# Side-chain swaps in a minibinder against a Marinimicrobia restriction endonuclease

Target sequence: MIRRFIDAFDVFFYKLFQESDSKRKGHLFEEHLVDWILTREYYDLLHLTQDGYTNFFRYVKSSEYPNFKFQDRIGGKKFWVEAKYRTAWLGDFPDQYIYFLTESQLERYKEVDKILPVFIAVGTGNKAHNPNQIYLIPVRFIKVAYKIYKKYLLPFEIDNAFKFPDEKKHELALPPQTLWERLDP

Starting binder sequence: GFTLEELRQLRGVAAWLMAMPEREFRRVVRREGRRFGLDLSDDDLDDARIRVAELYDEYDREIRALQ

Structure prediction before any mutation:
């Protein structure tokens, strides 16, 4: 009995704190994306989807739309971005993973993707303001909800300030061509 | 996804936490928060009590779907 509670105990608290931690740190990571990656040099921020509250826990109503709507200033094309941050990878090399989107979120974002492209920006590790890794994946390539493996995200990694600490903001800004190429990998 | 047995165990943890007096709940959850690098405020702990009940309902619903 005690061993069963210990294992389920850790999983339960990880789930409890990861969802709460994700919400708060999601705003910090969202700020990082707008400031360093999807910058005003190339993109106009058209809309911030309001999801009710920005608190430790997710007891407010959930949004049907991704958090950001942008427009590519060069090509004029519009797109959505949902930002997710996770403090650490789970599991062991080479099968590291994170819990990511619920089935409900994935289903909703794929419906939106039929109208305008939806990208998921995933930040992992270090700090939400400066993640170890940043990935930018079109939602259409996410096949299953909940768990996503690091090896599956690897082709979608982008340069970031943690990996390149001497780079300036404009050097890390994501050019629109690089963004749109992700739809046709 | 979690197996039926794993879901029953997770629901059990939620039920155990729900049954705690407030003082013990706060102590346990704050301690576990520190293990995950979180310094939980009293407001965070109040929110946690609500969220534990929601997780219970989520696991209970999943168990019913698999039975």
């Amino acid at each position: 009995m005690i061993r069963r509670f210990i294992d389920a105990f850790d999983v339960f608290f990880y789930k409890l704190f990861q969802e709460s931690d994700s919400k708060r740190k999601g705003h910090l990571f969202e700020e990082h994306l707008v400031d360093w990656i999807l910058t005003r040099e190339y993109y106009d921020l058209l809309h911030l989807t309001q999801d009710g509250y920005t608190n430790f826990f997710r007891y407010v109503k959930s949004s049907e739309y991704p958090n950001f709507k942008f427009q590519d200033r060069i090509g004029g094309k519009k797109f959505w971005v949902e930002a997710k941050y996770r403090t650490a990878w789970l599991g062991d090399f080479p099968d590291q993973y994170i819990y990511f989107l619920t089935e409900s979120q994935l289903e909703r974002y794929k419906e939106v993707d039929k109208i305008l492209p939806v990208f998921i920006a995933v930040g992992t590790g270090n700090k939400a303001h400066n993640p170890n890794q940043i990935y930018l994946i079109p939602v259409r390539f996410i096949k299953v909800a909940y768990k996503i493996y690091k090896k599956y995200l690897l082709p979608f990694e982008i340069d970031n300030a943690f990996k390149f600490p001497d780079e300036k903001k404009h050097e890390l800004a994501l050019p629109p061509q690089t963004l749109w190429e992700r739809l046709d990998p | 996804g979690f197996t039926l047995e794993e879901l029953r165990q997770l629901r059990g943890v939620a039920a155990w936490l729900m049954a705690m007096p407030e003082r013990e709940f706060r102590r346990v959850v704050r301690r576990e928060g520190r293990r995950f690098g979180l310094d939980l405020s009293d407001d965070d702990l109040d929110d946690a009590r609500i969220r534990v009940a929601e997780l219970y309902d989520e696991y209970d619903r999943e168990i019913r779907a698999l039975q």

The target was a restriction endonuclease from a Marinimicrobia bacterium, and the binder was a 67-residue, three-helix design. The starting site centred on a helical stretch of the target presenting F9, F12, F13, L16 and F17. All structures and effects on binding came from computational prediction, and none was measured.

Each round made swaps in the best binder so far, called the reference.

## Round 1: L10F and E32R

Against the starting design, the predicted binding outcome for L10F with E32R was a loss. Binder L10 had rested on target A8, V11 and F12, and binder E32 on target F9, F13 and F17. Arginine might have relieved repulsion from target D10, but the variant could not be placed reliably, leaving the loss unexplained.

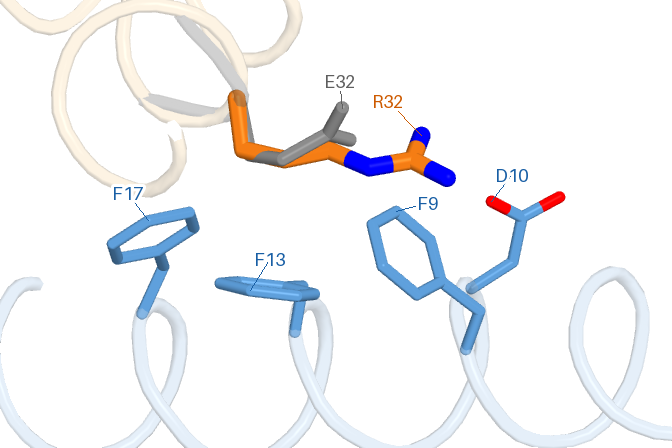
E32R overlaid on the earlier pose near target F9, D10, F13 and F17, with the old side chain gray, the new one orange and target residues blue. The close-ups each come from a single predicted structure, whose polar contacts are dashed; only those that persist from model to model count as bonds in the text.

## Round 2: V13M and E32L

The V13M and E32L variant lost predicted affinity. Binder V13, in helix 1, had fitted against target A8, F9 and F12. Both replacements were hydrophobic, like that surface, yet no trustworthy pose emerged to show how they fitted.

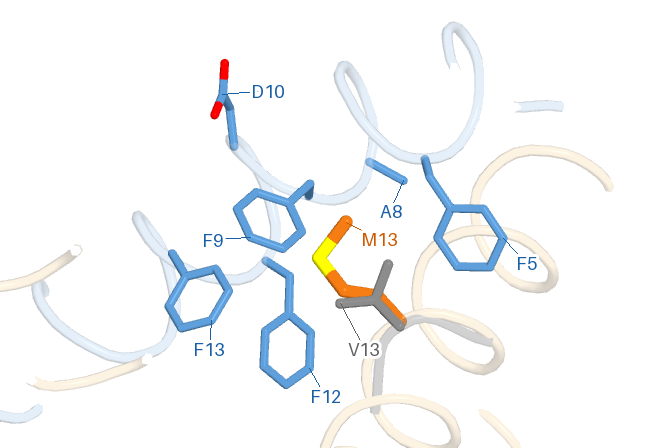
V13M overlaid on the earlier pose near target A8, F9 and F12.

## Round 3: V13F and D47L

The model said V13F with D47L weakened the interface. Binder D47 had touched target F57, and the variant's placement was again uncertain. Position 13 may lack room for methionine or phenylalanine, though neither was tried alone.

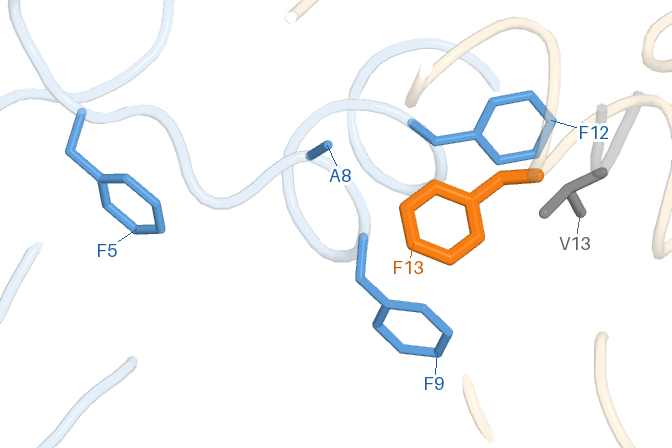
V13F beside target F5, A8, F9 and F12.

## Round 4: F36Y, R51K and A53F

For F36Y, R51K and A53F together, the predicted outcome was a large gain, and the variant became the reference. Binder Y36 kept the packing on target F13, Y14 and F17 and added a hydrogen bond to the target D10 backbone. Binder K51 traded a salt bridge with target E19 for a hydrogen bond to the target K15 backbone.

Binder position 53, previously without a steady partner, now met target Y99 and Y146. The pose shifted, and binder E22 reached target E103 and S104. Engaging this second patch plausibly helped, but no single swap could take the credit.

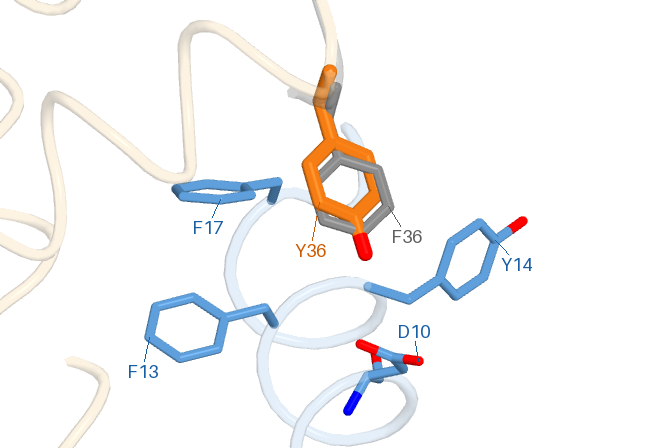
F36Y near target D10, F13, Y14 and F17, with the old binder overlaid on the new pose.

## Round 5: D43N and E54T

D43N with E54T raised predicted affinity, and both were carried forward. Binder position 43 went from touching target S62 to hydrogen bonding with target D51, an acid likely to prefer a neutral amide over another acid. Binder T54 settled against target L90, giving up glutamate's salt bridge to target R86 and packing on Y99. New salt bridges joined binder D47 to target K84 and binder R61 to target D92.

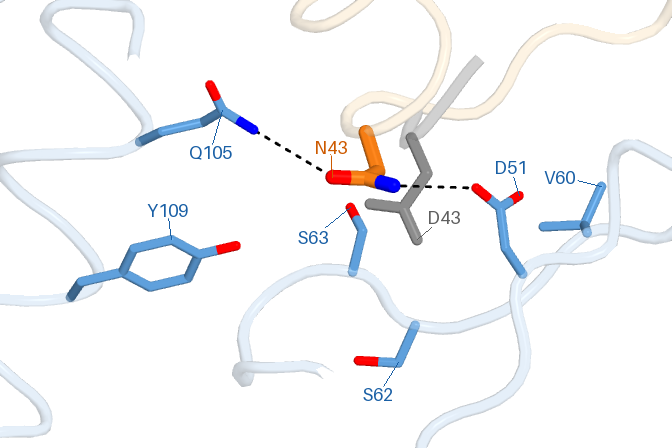
D43N among target D51, S62, S63 and Q105.

## Round 6: D39W and I50L

In the model, D39W with I50L strengthened the interface, giving a new reference. In the binder loop, D39 had only grazed target R58, whereas W39 laid its broad ring against target Y59. Binder L50 kept isoleucine's partners, target Y99, F100, L101, T102 and Y146. The aromatic contact was the more visible change, although leucine's shape may also have helped.

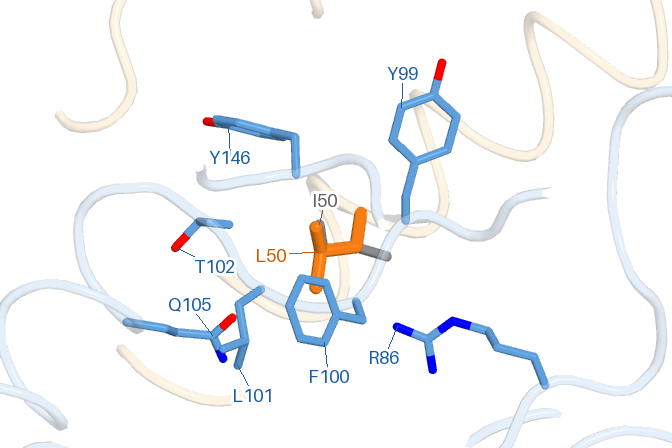
I50L against target Y99, F100, L101, T102 and Y146.

## Round 7: E32F and E58L

Relative to the reference, E32F with E58L came out as a predicted loss. Binder F32 kept target F9 and F13 but lost F17, as did binder Y36. Binder L58 made fuller contact with target L90 than glutamate had, apparently too little to offset the disturbance around helix 2.

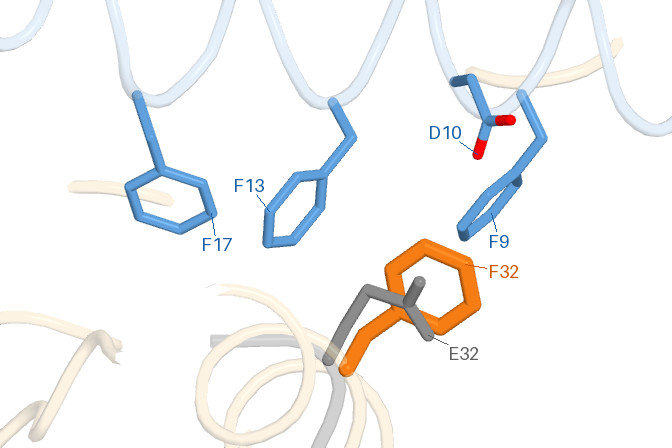
E32F near target F9, D10, F13 and F17.

## Round 8: D46E and V52K

The D46E and V52K variant lost much predicted affinity. Binder V52 had nestled against target F12 and L16, which lysine hardly reached, probably because its charge suited that oily surface poorly. Binder E46 stayed on target T102 and Q105 but lacked the salt bridge to target R108, despite keeping the negative charge.

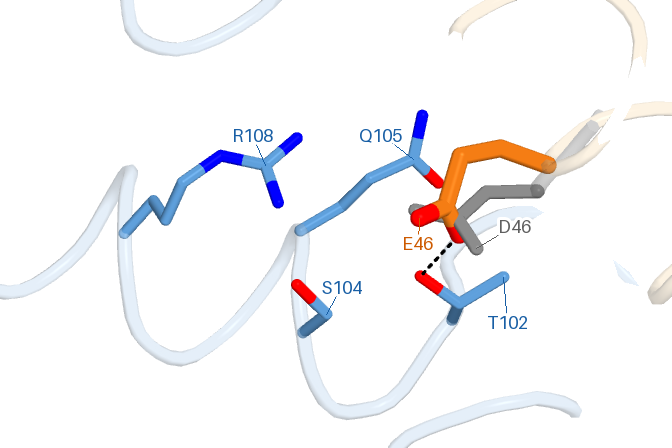
D46E beside target T102, S104, Q105 and R108.

## Round 9: L40H and R49Q

The model had L40H with R49Q weakening the interface. Binder H40 still touched target F17, and binder Q49 kept arginine's contacts with target T102 and Y146, so the local contacts did not explain the result. Farther away, binder E22 lost its hydrogen bond to the target S104 backbone, and binder R26 also let go of that serine.

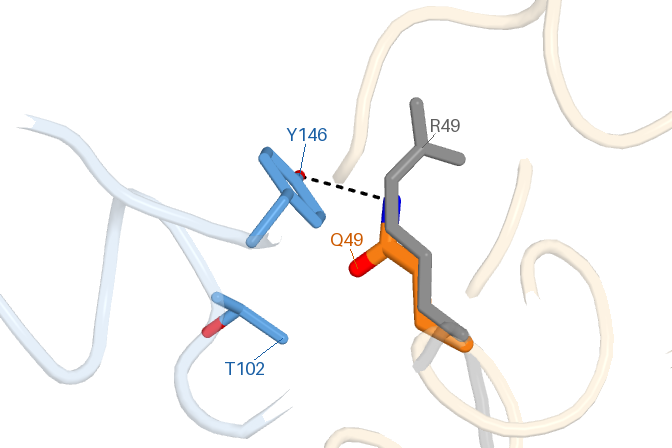
R49Q beside target T102 and Y146.

## Round 10: E6D, A14F and L38A

The computed binding outcome for E6D, A14F and L38A was a large loss. The shorter binder D6 dropped the salt bridge to target R4, while binder A38 still touched target F17. Binder F14 stayed on target F12, but the pose shifted and binder L10, V13 and L17 all lost that ring. Bulk at position 14 may have pushed its neighbours away.

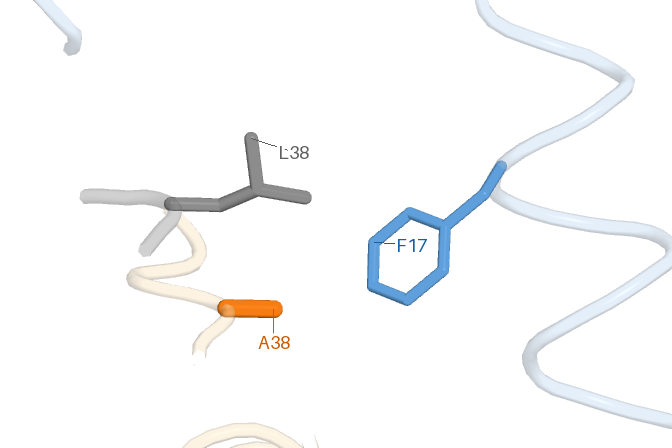
L38A next to target F17.

## Round 11: E22V and F53Y

E22V with F53Y left predicted affinity about level, and the reference stood. Binder Y53 met target Y99 and Y146 as phenylalanine had. Binder V22 lost glutamate's hydrogen bonds to target E103, S104 and Y146, but also removed a negative charge near target E103. Those effects may have cancelled.

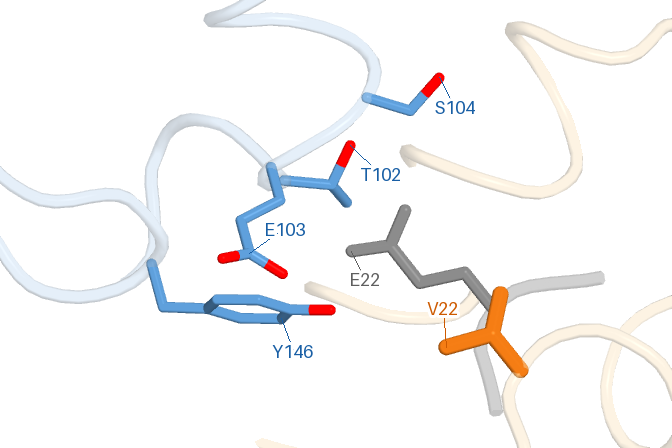
E22V near target T102, E103, S104 and Y146.

## Round 12: A14Y and S41W

According to the model, A14Y with S41W weakened the interface. Binder W41 spread over target R58, Y59 and V60 but lost serine's hydrogen bond to target D51. Binder Y14 added hydrogen bonds to the backbone of target A8 and F12. As in round 10, however, the pose shifted and binder L10, V13 and L17 left target F12, again suggesting crowding.

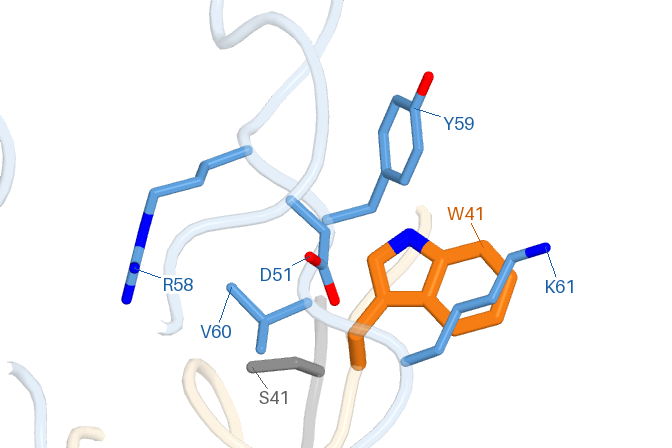
S41W among target D51, R58, Y59 and V60.

## Round 13: Y36H and L50Y

Compared with the reference, Y36H with L50Y was a large predicted loss. Binder H36 only brushed target F13, losing tyrosine's broad packing and hydrogen bond. Binder Y50 left leucine's pocket for target R86, perhaps because its ring did not fit. Both patches suffered at once, so the blame could not be divided.

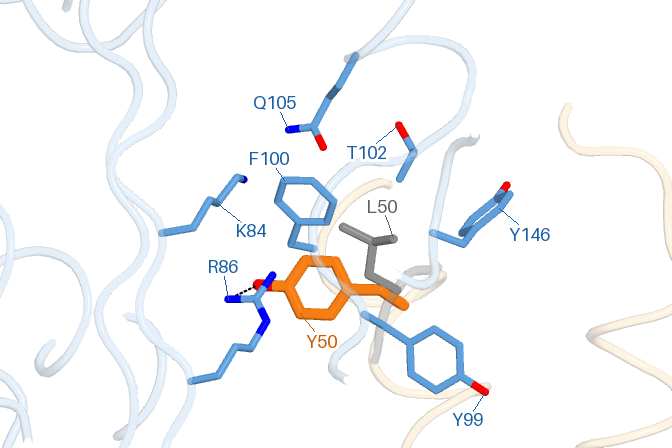
L50Y with target R86, Y99, F100, T102 and Y146.

## Round 14: E5K, D47I and R61A

The E5K, D47I and R61A variant fell sharply in predicted affinity. Binder position 5 had no lasting contact before or after. D47I removed the salt bridge to target K84 and the hydrogen bond to target Q105, and R61A removed the bridge to target D92. These charge pairs along helix 3 probably mattered.

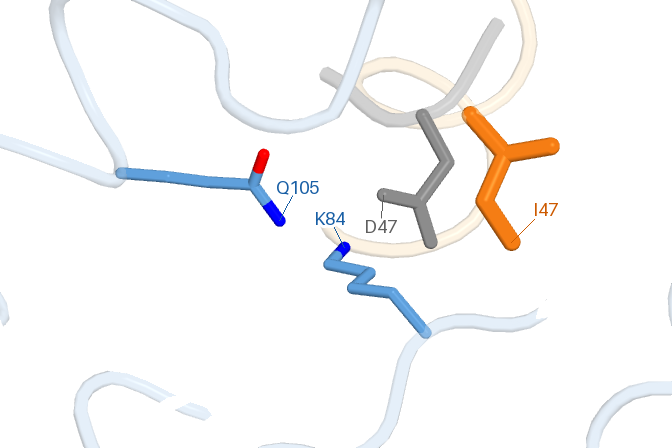
D47I near target K84 and Q105.

## Round 15: D46A and K51R

The modelled interface was weaker with D46A and K51R. Binder A46 kept target Q105 but lost target T102 and the R108 salt bridge. Restoring arginine at binder position 51 preserved contact with target L16 and S22, but not the hydrogen bond to the target K15 backbone. Either missing polar link could have contributed.

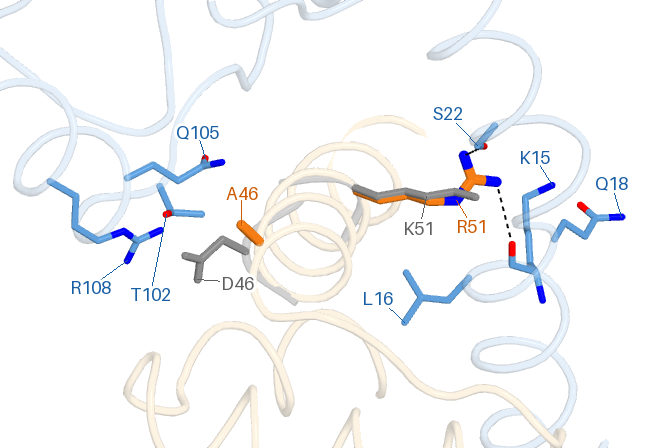
K51R and D46A with target K15, L16, S22, T102, Q105 and R108.

## Round 16: Y36N and T54M

For Y36N with T54M, the expected effect on binding was a loss. Binder M54 touched target L90 as threonine had. Binder N36 retained target F13 but lost Y14, F17 and the D10 backbone, suggesting that a small amide could not span tyrosine's site.

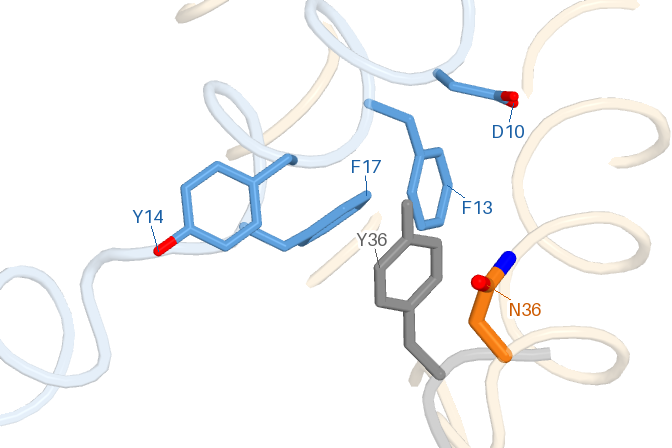
Y36N near target D10, F13, Y14 and F17.

## Round 17: L17E and E32N

L17E with E32N brought a large drop in predicted affinity. Binder L17 had covered target F12 and F13, whereas glutamate kept only F12. Binder N32 merely skimmed target F9 and F13 and no longer reached F17. Placing a charge against the aromatic patch while thinning its cover was a likely cause.

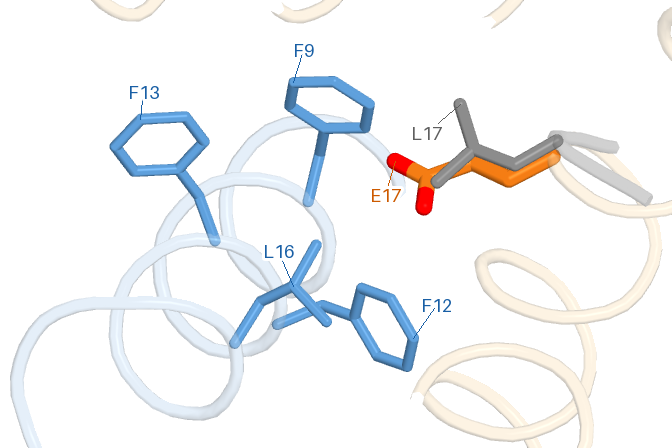
L17E against target F9, F12, F13 and L16.

## Round 18: L50R and D57A

The model said L50R with D57A greatly weakened the interface. Neither new side chain held a steady target contact. Binder R50 vacated leucine's pocket, presumably being too long and too polar for it, and binder A57 could not make aspartate's hydrogen bonds to target Y97 and Y99.

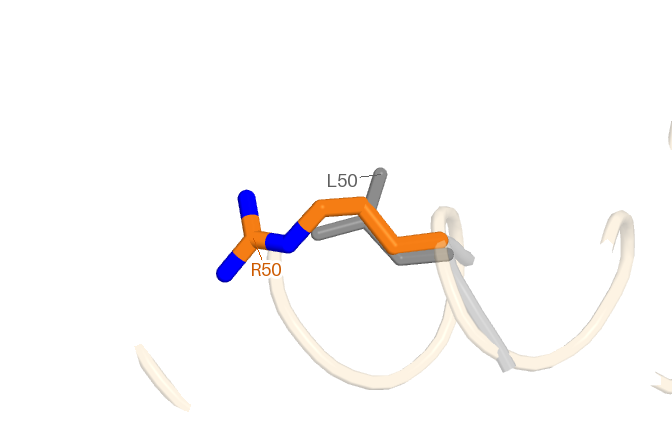
L50R with the old binder overlaid on the new pose and no target residue close enough to draw.

## The resulting design

The best design overall was the reference from round 6, carrying F36Y, D39W, D43N, I50L, R51K, A53F and E54T. Its predicted binding was far better than that of the starting design, and its interface was modelled with confidence.

Final binder sequence: GFTLEELRQLRGVAAWLMAMPEREFRRVVRREGRRYGLWLSDNDLDDARLKVFTLYDEYDREIRALQ

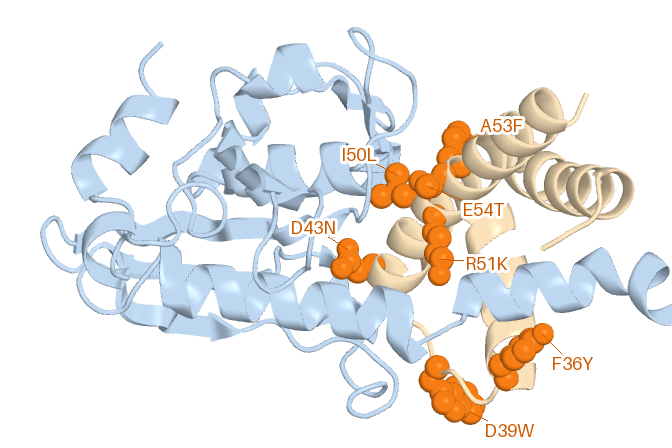
The final complex, with the target pale blue, the binder pale orange and side chains that differ from the start as orange spheres.

## What this target wants from a binder

The predictions favored covering two patches, though swaps always came in groups, so preferences at single positions remain inferences. On the target's F9 to F17 stretch, they favored aliphatic side chains at binder positions 10, 13, 17 and 52, a small alanine at 14, and tyrosine at 36 for both packing and a backbone hydrogen bond. Binder E32 appeared worth keeping despite nearby target D10, since every variant replacing it fared worse.

On the patch formed by target Y99 to T102 and Y146, they favored leucine at binder position 50 and an aromatic ring at 53. Around these cores, the favored design paired binder W39 with target Y59 and binder K51 with the target K15 backbone. Binder N43, D46, D47, D57 and R61 supplied polar partners for target D51, R108, K84, Y97 and D92, respectively.

The predictions argued against bulk at binder positions 13 and 14, charge at 17 and 52, tyrosine or arginine at 50, smaller polar residues at 36, and breaking the salt bridges made by 46, 47 and 61.